The target was the sulfur carrier subunit of molybdopterin synthase from Gammaproteobacteria, a small protein that delivers sulfur on its C-terminal glycine. The site comprised that flexible tail, a hydrophobic patch of sheet at its base, and the polar loops and helix alongside.

Target sequence: MACIKFFASLREQLKCAEMEIHIPSNADVTWLIEHLVSQHSDWQEALQRKDLLVAVNQTLCSKQAPISNTDEIALFPPVTGG

Starting antibody Fv: VH: QVQLTESGPGLVAPSQSLSITCTVSGFSIEDSYLHWVRQPPGKGLEWLVVILNEGITSYNSALKSRLSISKDNSKSQVFLKMNSLQTDDTAMYYCARAEDDVYWGQGTTLTVSS VL: DIELTQSPATLSVTPGDSVSLSCRASQSIDDSLHWYQQKSHESPRLLIKYVSQLMSGIPSRFSGSGSGTDFTLSINSVETEDFGMYFCQQDHGDHVTFGGGTKLEIK

Numbering is sequential along each chain; H: and L: mark the antibody's heavy and light chains, and unprefixed residues are the target's. All structures and changes in binding were computed, and none was checked by experiment.

Initially, CDR-H1 and CDR-H2 covered Phe7, Leu60 and the stretch from Phe76 to Val79, with H:Asp31 forming a salt bridge to Arg11. CDR-L3 hydrogen-bonded to Thr80. Each trial altered the best design so far, called the parent.

## Trial 1

H:S58A + L:G93T + L:H95A ranked worse than the starting design. H:Ser58 in CDR-H2 had grazed Leu60; in CDR-L3, L:Gly93 had brushed Leu53 and Val79, and L:His95 had no consistent partner. The variant could not be placed reliably, and such marginal contacts did not explain the decline.

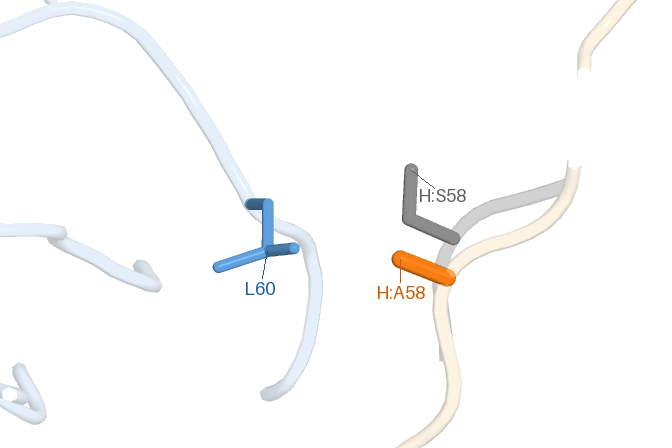
H:S58A near Leu60, overlaid on the parent's pose, with the old side chain gray, the new one orange and target residues blue. These views use one predicted model apiece and draw its polar contacts as dashes; the discussion ignores those that don't recur across predictions.

## Trial 2

On its own, H:Y33F ranked worse. H:Tyr33 in CDR-H1 had lain against Phe76, Pro77, Pro78 and Val79 and hydrogen-bonded to the Pro77 backbone. Phenylalanine retains the ring without the hydroxyl, so that bond may have mattered in this parent, although the new pose was too uncertain to tell.

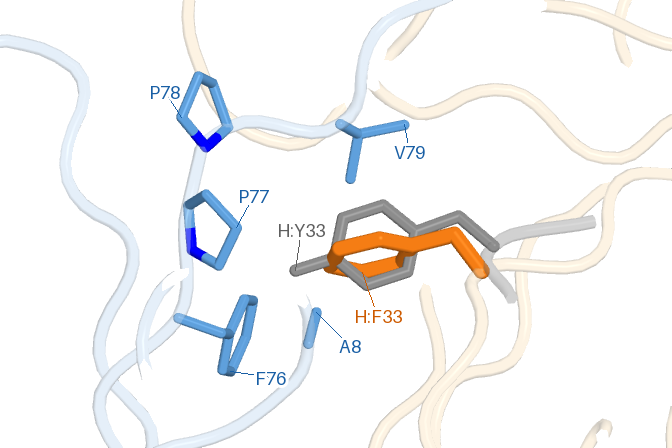
H:Y33F beside Ala8 and Phe76 through Val79.

## Trial 3

H:Y33K + H:V50F + H:T57R ranked far worse, with no dependable pose. Lysine replaced the ring covering Phe76 through Val79, while in CDR-H2 larger side chains replaced H:Val50 and H:Thr57, which had just reached Val79 and Leu60 respectively. Charge on a hydrophobic surface and crowding were both plausible causes.

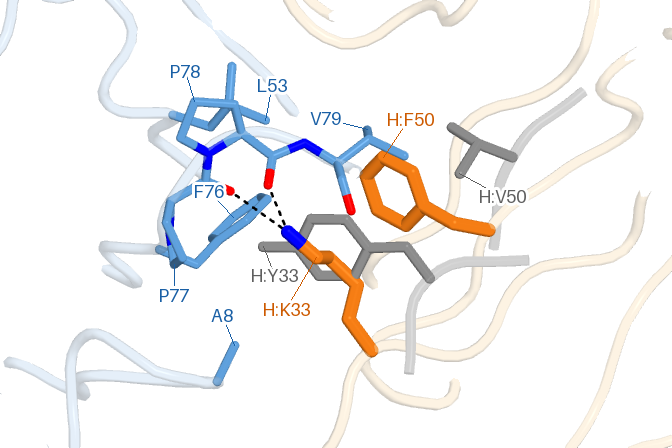
H:Y33K + H:V50F with Leu53, Phe76, Pro77 and Val79.

## Trial 4

The single replacement L:D94A ranked better and became the parent. In CDR-L3, L:Asp94 had rested against Leu60, whereas alanine lightly touched Leu53, Leu60 and Val79. Taking a carboxylate out of these nonpolar surroundings probably reduced the cost of shedding water. Hydrogen bonds also appeared from L:Ser32 to Asp51 and from L:Tyr50 to Arg49, while L:Tyr50 left Gly81 and L:Gln89 lost its bond to Thr80.

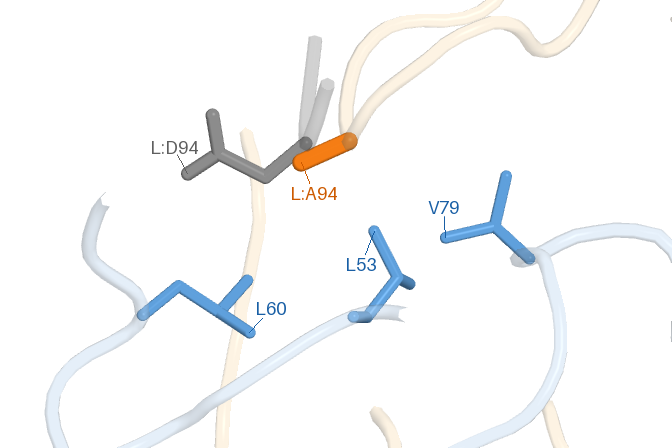
L:D94A among Leu53, Leu60 and Val79.

## Trial 5

H:Y33H + H:V50D + L:H34S ranked far worse. H:Tyr33 had covered Ala8 and much of the tail, H:Val50 had contacted Val79, and L:His34 in CDR-L1 had skimmed Thr80. No trustworthy pose emerged. A more polar ring and an acid beside Val79 likely suited this greasy surface poorly, but their effects could not be separated from that of the serine.

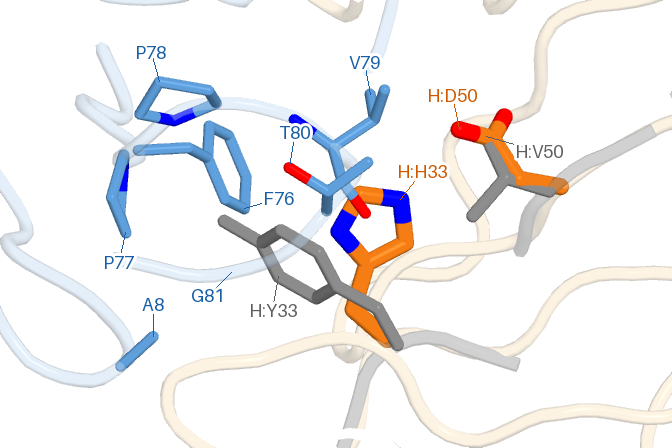
H:Y33H + H:V50D overlaid on the parent's pose, near Ala8 and Phe76 through Gly81.

## Trial 6

With H:N53Y + L:S32Y, the design ranked far worse and its placement was uncertain. H:Asn53 in CDR-H2 had sat against Phe7 and Phe76, and L:Ser32 in CDR-L1 had hydrogen-bonded to Asp51. Both small side chains were already in contact with the target, so there may have been no room for tyrosine at one or both positions.

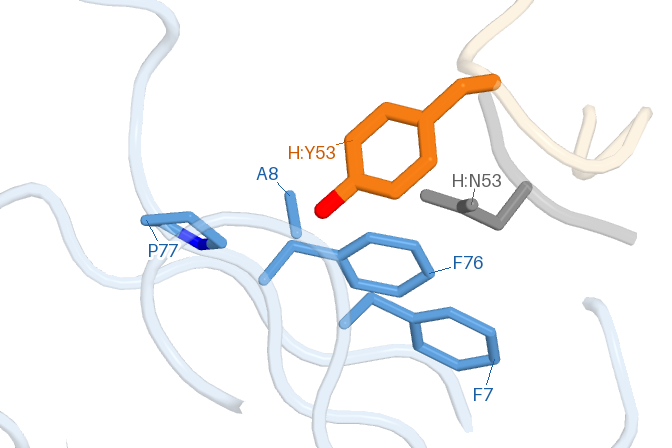
H:N53Y beside Phe7, Ala8, Phe76 and Pro77.

## Trial 7

H:Y33F + L:H92L ranked better and was carried forward. H:Phe33 gave up the Pro77 hydrogen bond and the Gly81 contact but still covered Ala8 and Phe76 through Val79. In CDR-L3, L:Leu92 reached Asp51, where histidine had lacked a steady partner. L:His34 now met Gly81 and Gly82, and L:Tyr36 bonded to the Gly82 backbone.

Since H:Y33F alone had ranked worse in trial 2, the difference presumably came from the leucine or the inherited L:Ala94. The hydroxyl was dispensable in this setting.

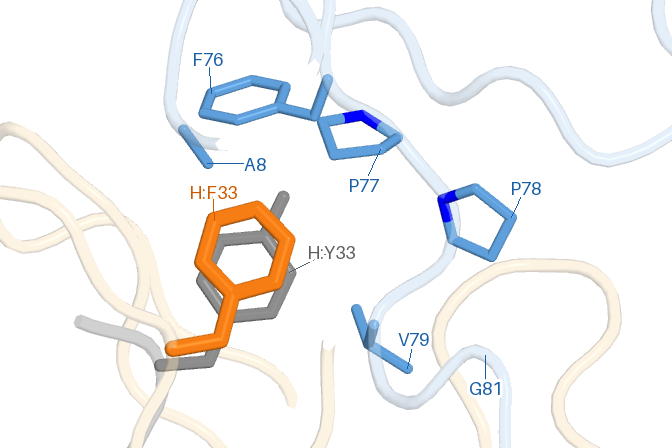
H:Y33F against Ala8, Phe76 through Val79, and Gly81.

## Trial 8

L:D30N + L:G93A ranked far worse, leaving no convincing pose. L:Asp30 in CDR-L1 had leaned on Lys50, and L:Gly93 had only brushed Leu53. The replacements removed a charge near the lysine and restricted the CDR-L3 backbone, but the contacts offered no clear reason for so large a drop.

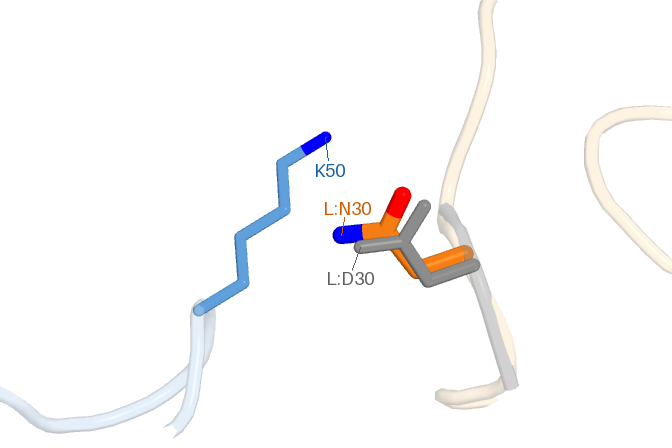
L:D30N near Lys50, overlaid on the parent's pose.

## Trial 9

The pair H:L52F + H:E99I ranked far worse. H:Leu52 in CDR-H2 had bridged Leu60, Phe76 and Val79; phenylalanine kept Phe76 but traded the others for Phe7. In CDR-H3, isoleucine exchanged faint contacts with Ala8, Ser9, Thr80 and Gly81 for faint ones with Pro78 and Val79. H:His35 lost its Val79 backbone bond, H:Phe33 left Ala8 and H:Asn53 left Phe76, suggesting that the added hydrophobic groups had disturbed the fit.

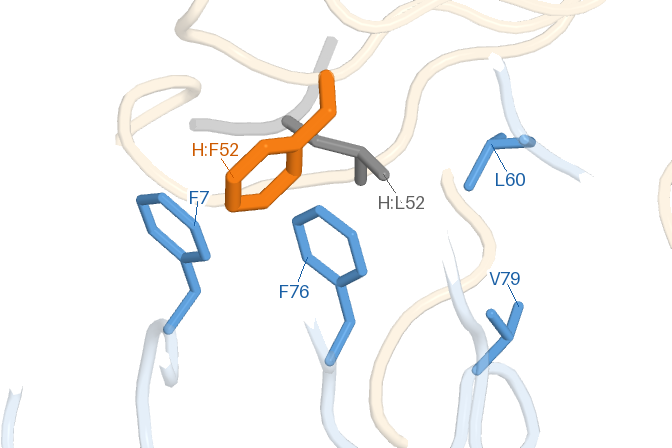
H:L52F with Phe7, Leu60, Phe76 and Val79.

## Trial 10

H:F33D + H:S58D + L:Y50E ranked far worse and could not be positioned with confidence. Acids replaced the ring over the base of the tail, the serine near Leu60, and the CDR-L2 tyrosine that had bonded to Arg49 and touched Gly81. Lost aromatic surface and carboxylates facing nonpolar residues were likely liabilities.

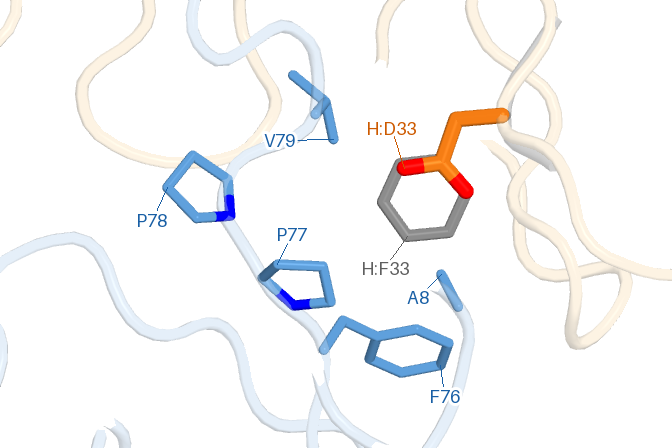
H:F33D overlaid on the parent's pose, beside Ala8 and Phe76 through Val79.

## Trial 11

H:S58A + H:E99D + L:D30S + L:G93T ranked better, giving a new parent. H:Ala58 still grazed Leu60, the shorter H:Asp99 retained light contact with only Thr80 and Gly81, L:Ser30 eased away from Lys50, and L:Thr93 brushed Val79 as well as Leu53. The L:His34 and L:Tyr36 contacts with the terminal glycines disappeared.

These changes did not explain the gain. They did show that H:Ala58 and L:Thr93, both tried in trial 1, were acceptable in other company, and that L:Asp30 and L:Gly93 were replaceable.

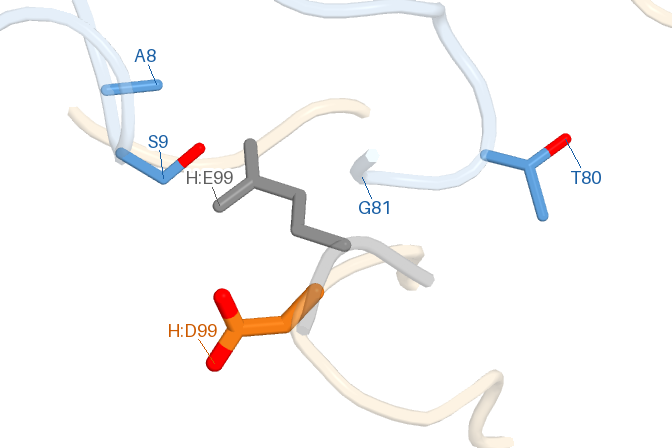
H:E99D near Ala8, Ser9, Thr80 and Gly81.

## Trial 12

Combining H:I56V + L:S32G gave a design that ranked far worse, with an unreliable pose. H:Ile56 in CDR-H2 had covered Gln58, Leu60 and Phe76, and valine shortened it by one carbon. Glycine removed the L:Ser32 hydroxyl, the likely hydrogen-bond partner of Asp51, and may have loosened CDR-L1.

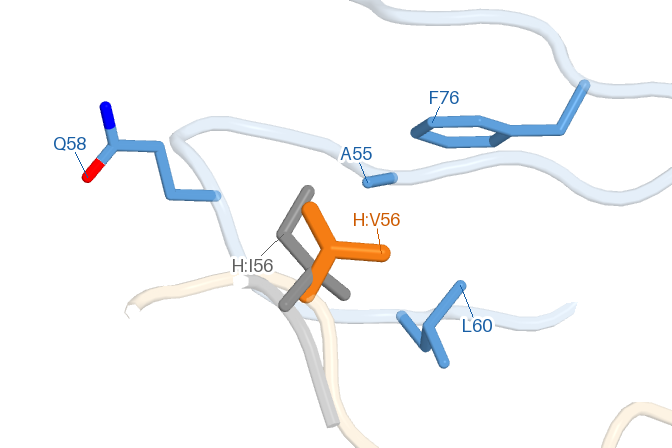
H:I56V facing Ala55, Gln58, Leu60 and Phe76.

## Trial 13

H:I56V + H:A98T + H:D100Y ranked better and was kept. H:Val56 preserved the isoleucine's contacts and added Ala55, which made L:S32G the likelier cause of the previous decline.

In CDR-H3, H:Thr98 stayed against Thr80 as alanine had, and added a hydrogen bond to the Val79 backbone. H:Tyr100 lay on Ser9 and Glu12, where aspartate had made no lasting contact, and H:Asp99 now bonded to Ser9 through both side chain and backbone. L:Tyr50 also met Gly81. This wider footprint apparently outweighed the loss of the H:His35 bond and H:Val50 contact with Val79, and of H:Leu52 on Leu60.

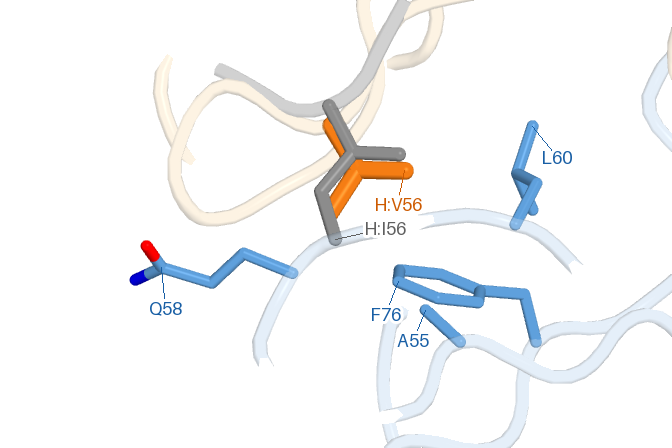
H:I56V against Ala55, Gln58, Leu60 and Phe76.

## Trial 14

H:T98I + H:D99V + L:T93A ranked far worse. No credible pose was found. The CDR-H3 replacements removed polar side chains at the positions that had bonded to Val79 and Ser9, and aliphatic side chains cannot form such bonds. That seemed a likelier cause than trimming L:Thr93, which had scarcely met Leu53 and Val79.

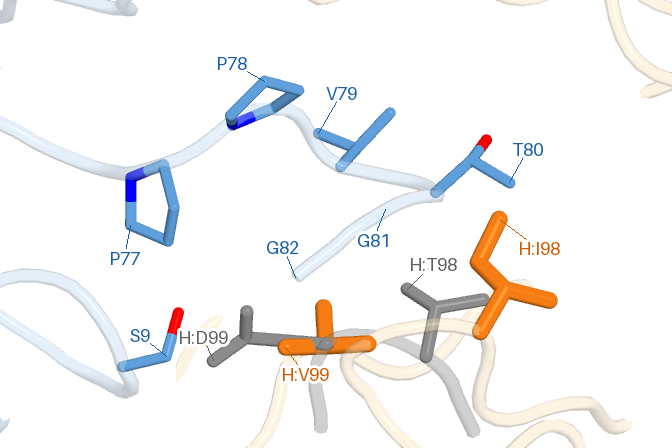
H:T98I + H:D99V overlaid on the parent's pose, with Ser9 and Pro77 through Gly82.

## Trial 15

The set H:F33R + L:K49M + L:Q89E ranked far worse. H:Arg33 bonded to the backbones of Pro77, Pro78 and Gly82 but abandoned Ala8 and Phe76. In the framework, L:Met49 met Thr80 and Gly81, where lysine had just reached Gly82, and L:Glu89 in CDR-L3 kept the glutamine's bond to Thr80. H:Thr98 traded its Thr80 contact for a backbone bond with Gly81, and H:Asp99 lost Ser9. New bonds to the tail seemed poor compensation for the lost aromatic cover and helix contact.

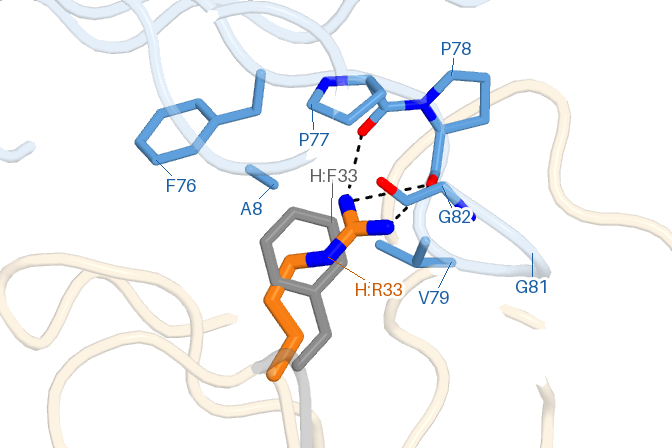
H:F33R with Ala8, Phe76 through Val79, Gly81 and Gly82.

## Trial 16

H:N53T + H:G55K + L:D91S ranked better and took over as parent. In CDR-H2, H:Thr53 stayed on Phe7 and Phe76, while H:Lys55 reached Gln58, which glycine had not. In CDR-L3, L:Ser91 kept a hydrogen bond to Thr80, giving up the aspartate's backbone bond and its packing with Val79 and Thr80, but also its unfavorable proximity to Asp51.

L:Tyr50 gained a bond to Asp51 and H:Leu52 regained Leu60. L:Asp31 no longer lay near Asp51, nor H:Glu54 near Glu72 or Phe7. Relief of charge repulsion plausibly contributed, though no replacement was tested alone.

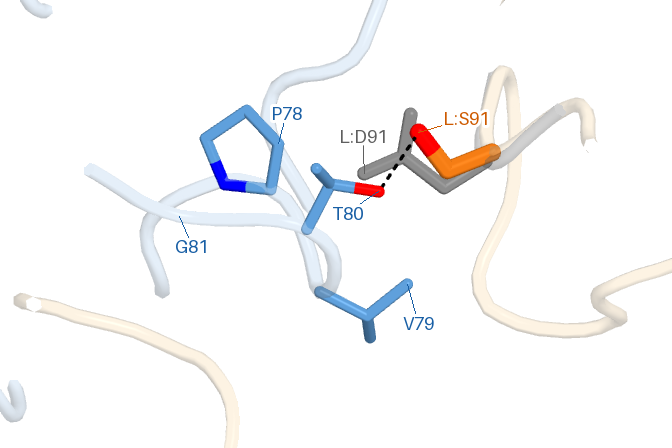
L:D91S beside Pro78, Val79, Thr80 and Gly81.

## Trial 17

By itself, H:L52Q ranked far worse. Leucine had spanned Leu60 and Phe76, and glutamine held only Phe76. H:Thr53 came off Phe7 and Phe76, and H:Phe33 shifted from Ala8 to Leu53. An amide probably suited this hydrophobic patch badly. Phenylalanine had also lost Leu60 in trial 9, suggesting that shape mattered here along with hydrophobicity.

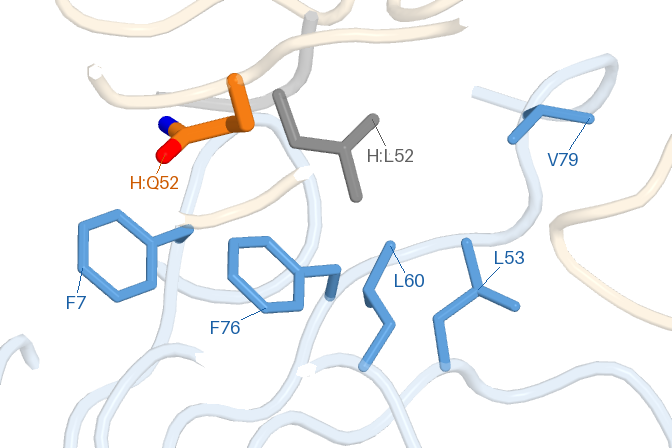
H:L52Q among Phe7, Leu53, Leu60, Phe76 and Val79.

## Trial 18

H:V56I + H:D99I + L:S30H ranked worse. H:Ile56 contacted the same residues as valine, and L:His30 lay against Lys50 as serine had. The clearest change was that H:Ile99 met Pro77 and Gly82 in place of the aspartate's hydrogen bonds to Ser9, making that loss the likeliest cause.

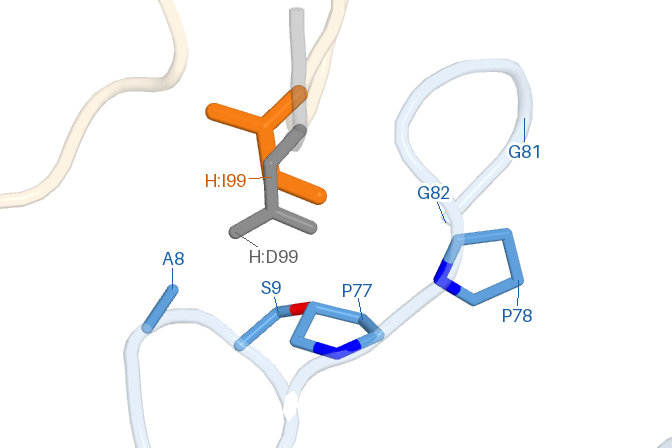
H:D99I with Ala8, Ser9, Pro77, Pro78, Gly81 and Gly82.

## The resulting design

The best design was that of trial 16, which accumulated the replacements of trials 4, 7, 11, 13 and 16. It ranked far better than the start, and its interface was predicted with confidence.

Final sequence: VH: QVQLTESGPGLVAPSQSLSITCTVSGFSIEDSFLHWVRQPPGKGLEWLVVILTEKVTAYNSALKSRLSISKDNSKSQVFLKMNSLQTDDTAMYYCARTDYDVYWGQGTTLTVSS VL: DIELTQSPATLSVTPGDSVSLSCRASQSISDSLHWYQQKSHESPRLLIKYVSQLMSGIPSRFSGSGSGTDFTLSINSVETEDFGMYFCQQSLTAHVTFGGGTKLEIK

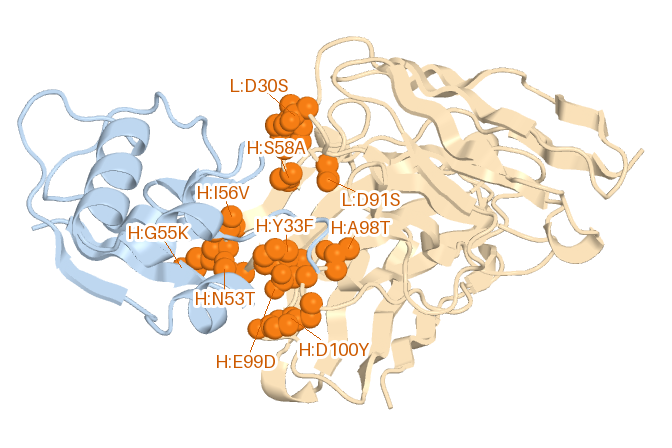
The whole final complex, with the target pale blue, the antibody pale orange and side chains that differ from the start as orange spheres.

## What the target wants

The predictions favored a closely fitted hydrophobic center: an aromatic ring at H:33 over Ala8, Phe76, Pro77 and Val79, leucine at H:52 across Leu60 and Phe76, and valine or isoleucine at H:56. A compact residue at H:53 covered Phe7, and alanine suited L:94 better than aspartate.

Around this center they favored well-placed polar groups. H:Thr98 bonded to the Val79 backbone, H:Asp99 to Ser9 and H:Tyr100 to Glu12, while H:Asp31 paired with Arg11. L:Ser32 and L:Tyr50 held Asp51, the tyrosine also reaching Arg49. L:Gln89 and L:Ser91 bonded to Thr80, and L:Lys49 to the Gly82 backbone.

They disfavored glutamine at H:52 and designs with charge at H:33, an aliphatic residue at H:99 or the loss of L:Ser32; acids close to Asp51 also looked best avoided. Most of these preferences were inferred from combined replacements, and the same replacement could fare differently with another parent or other partners.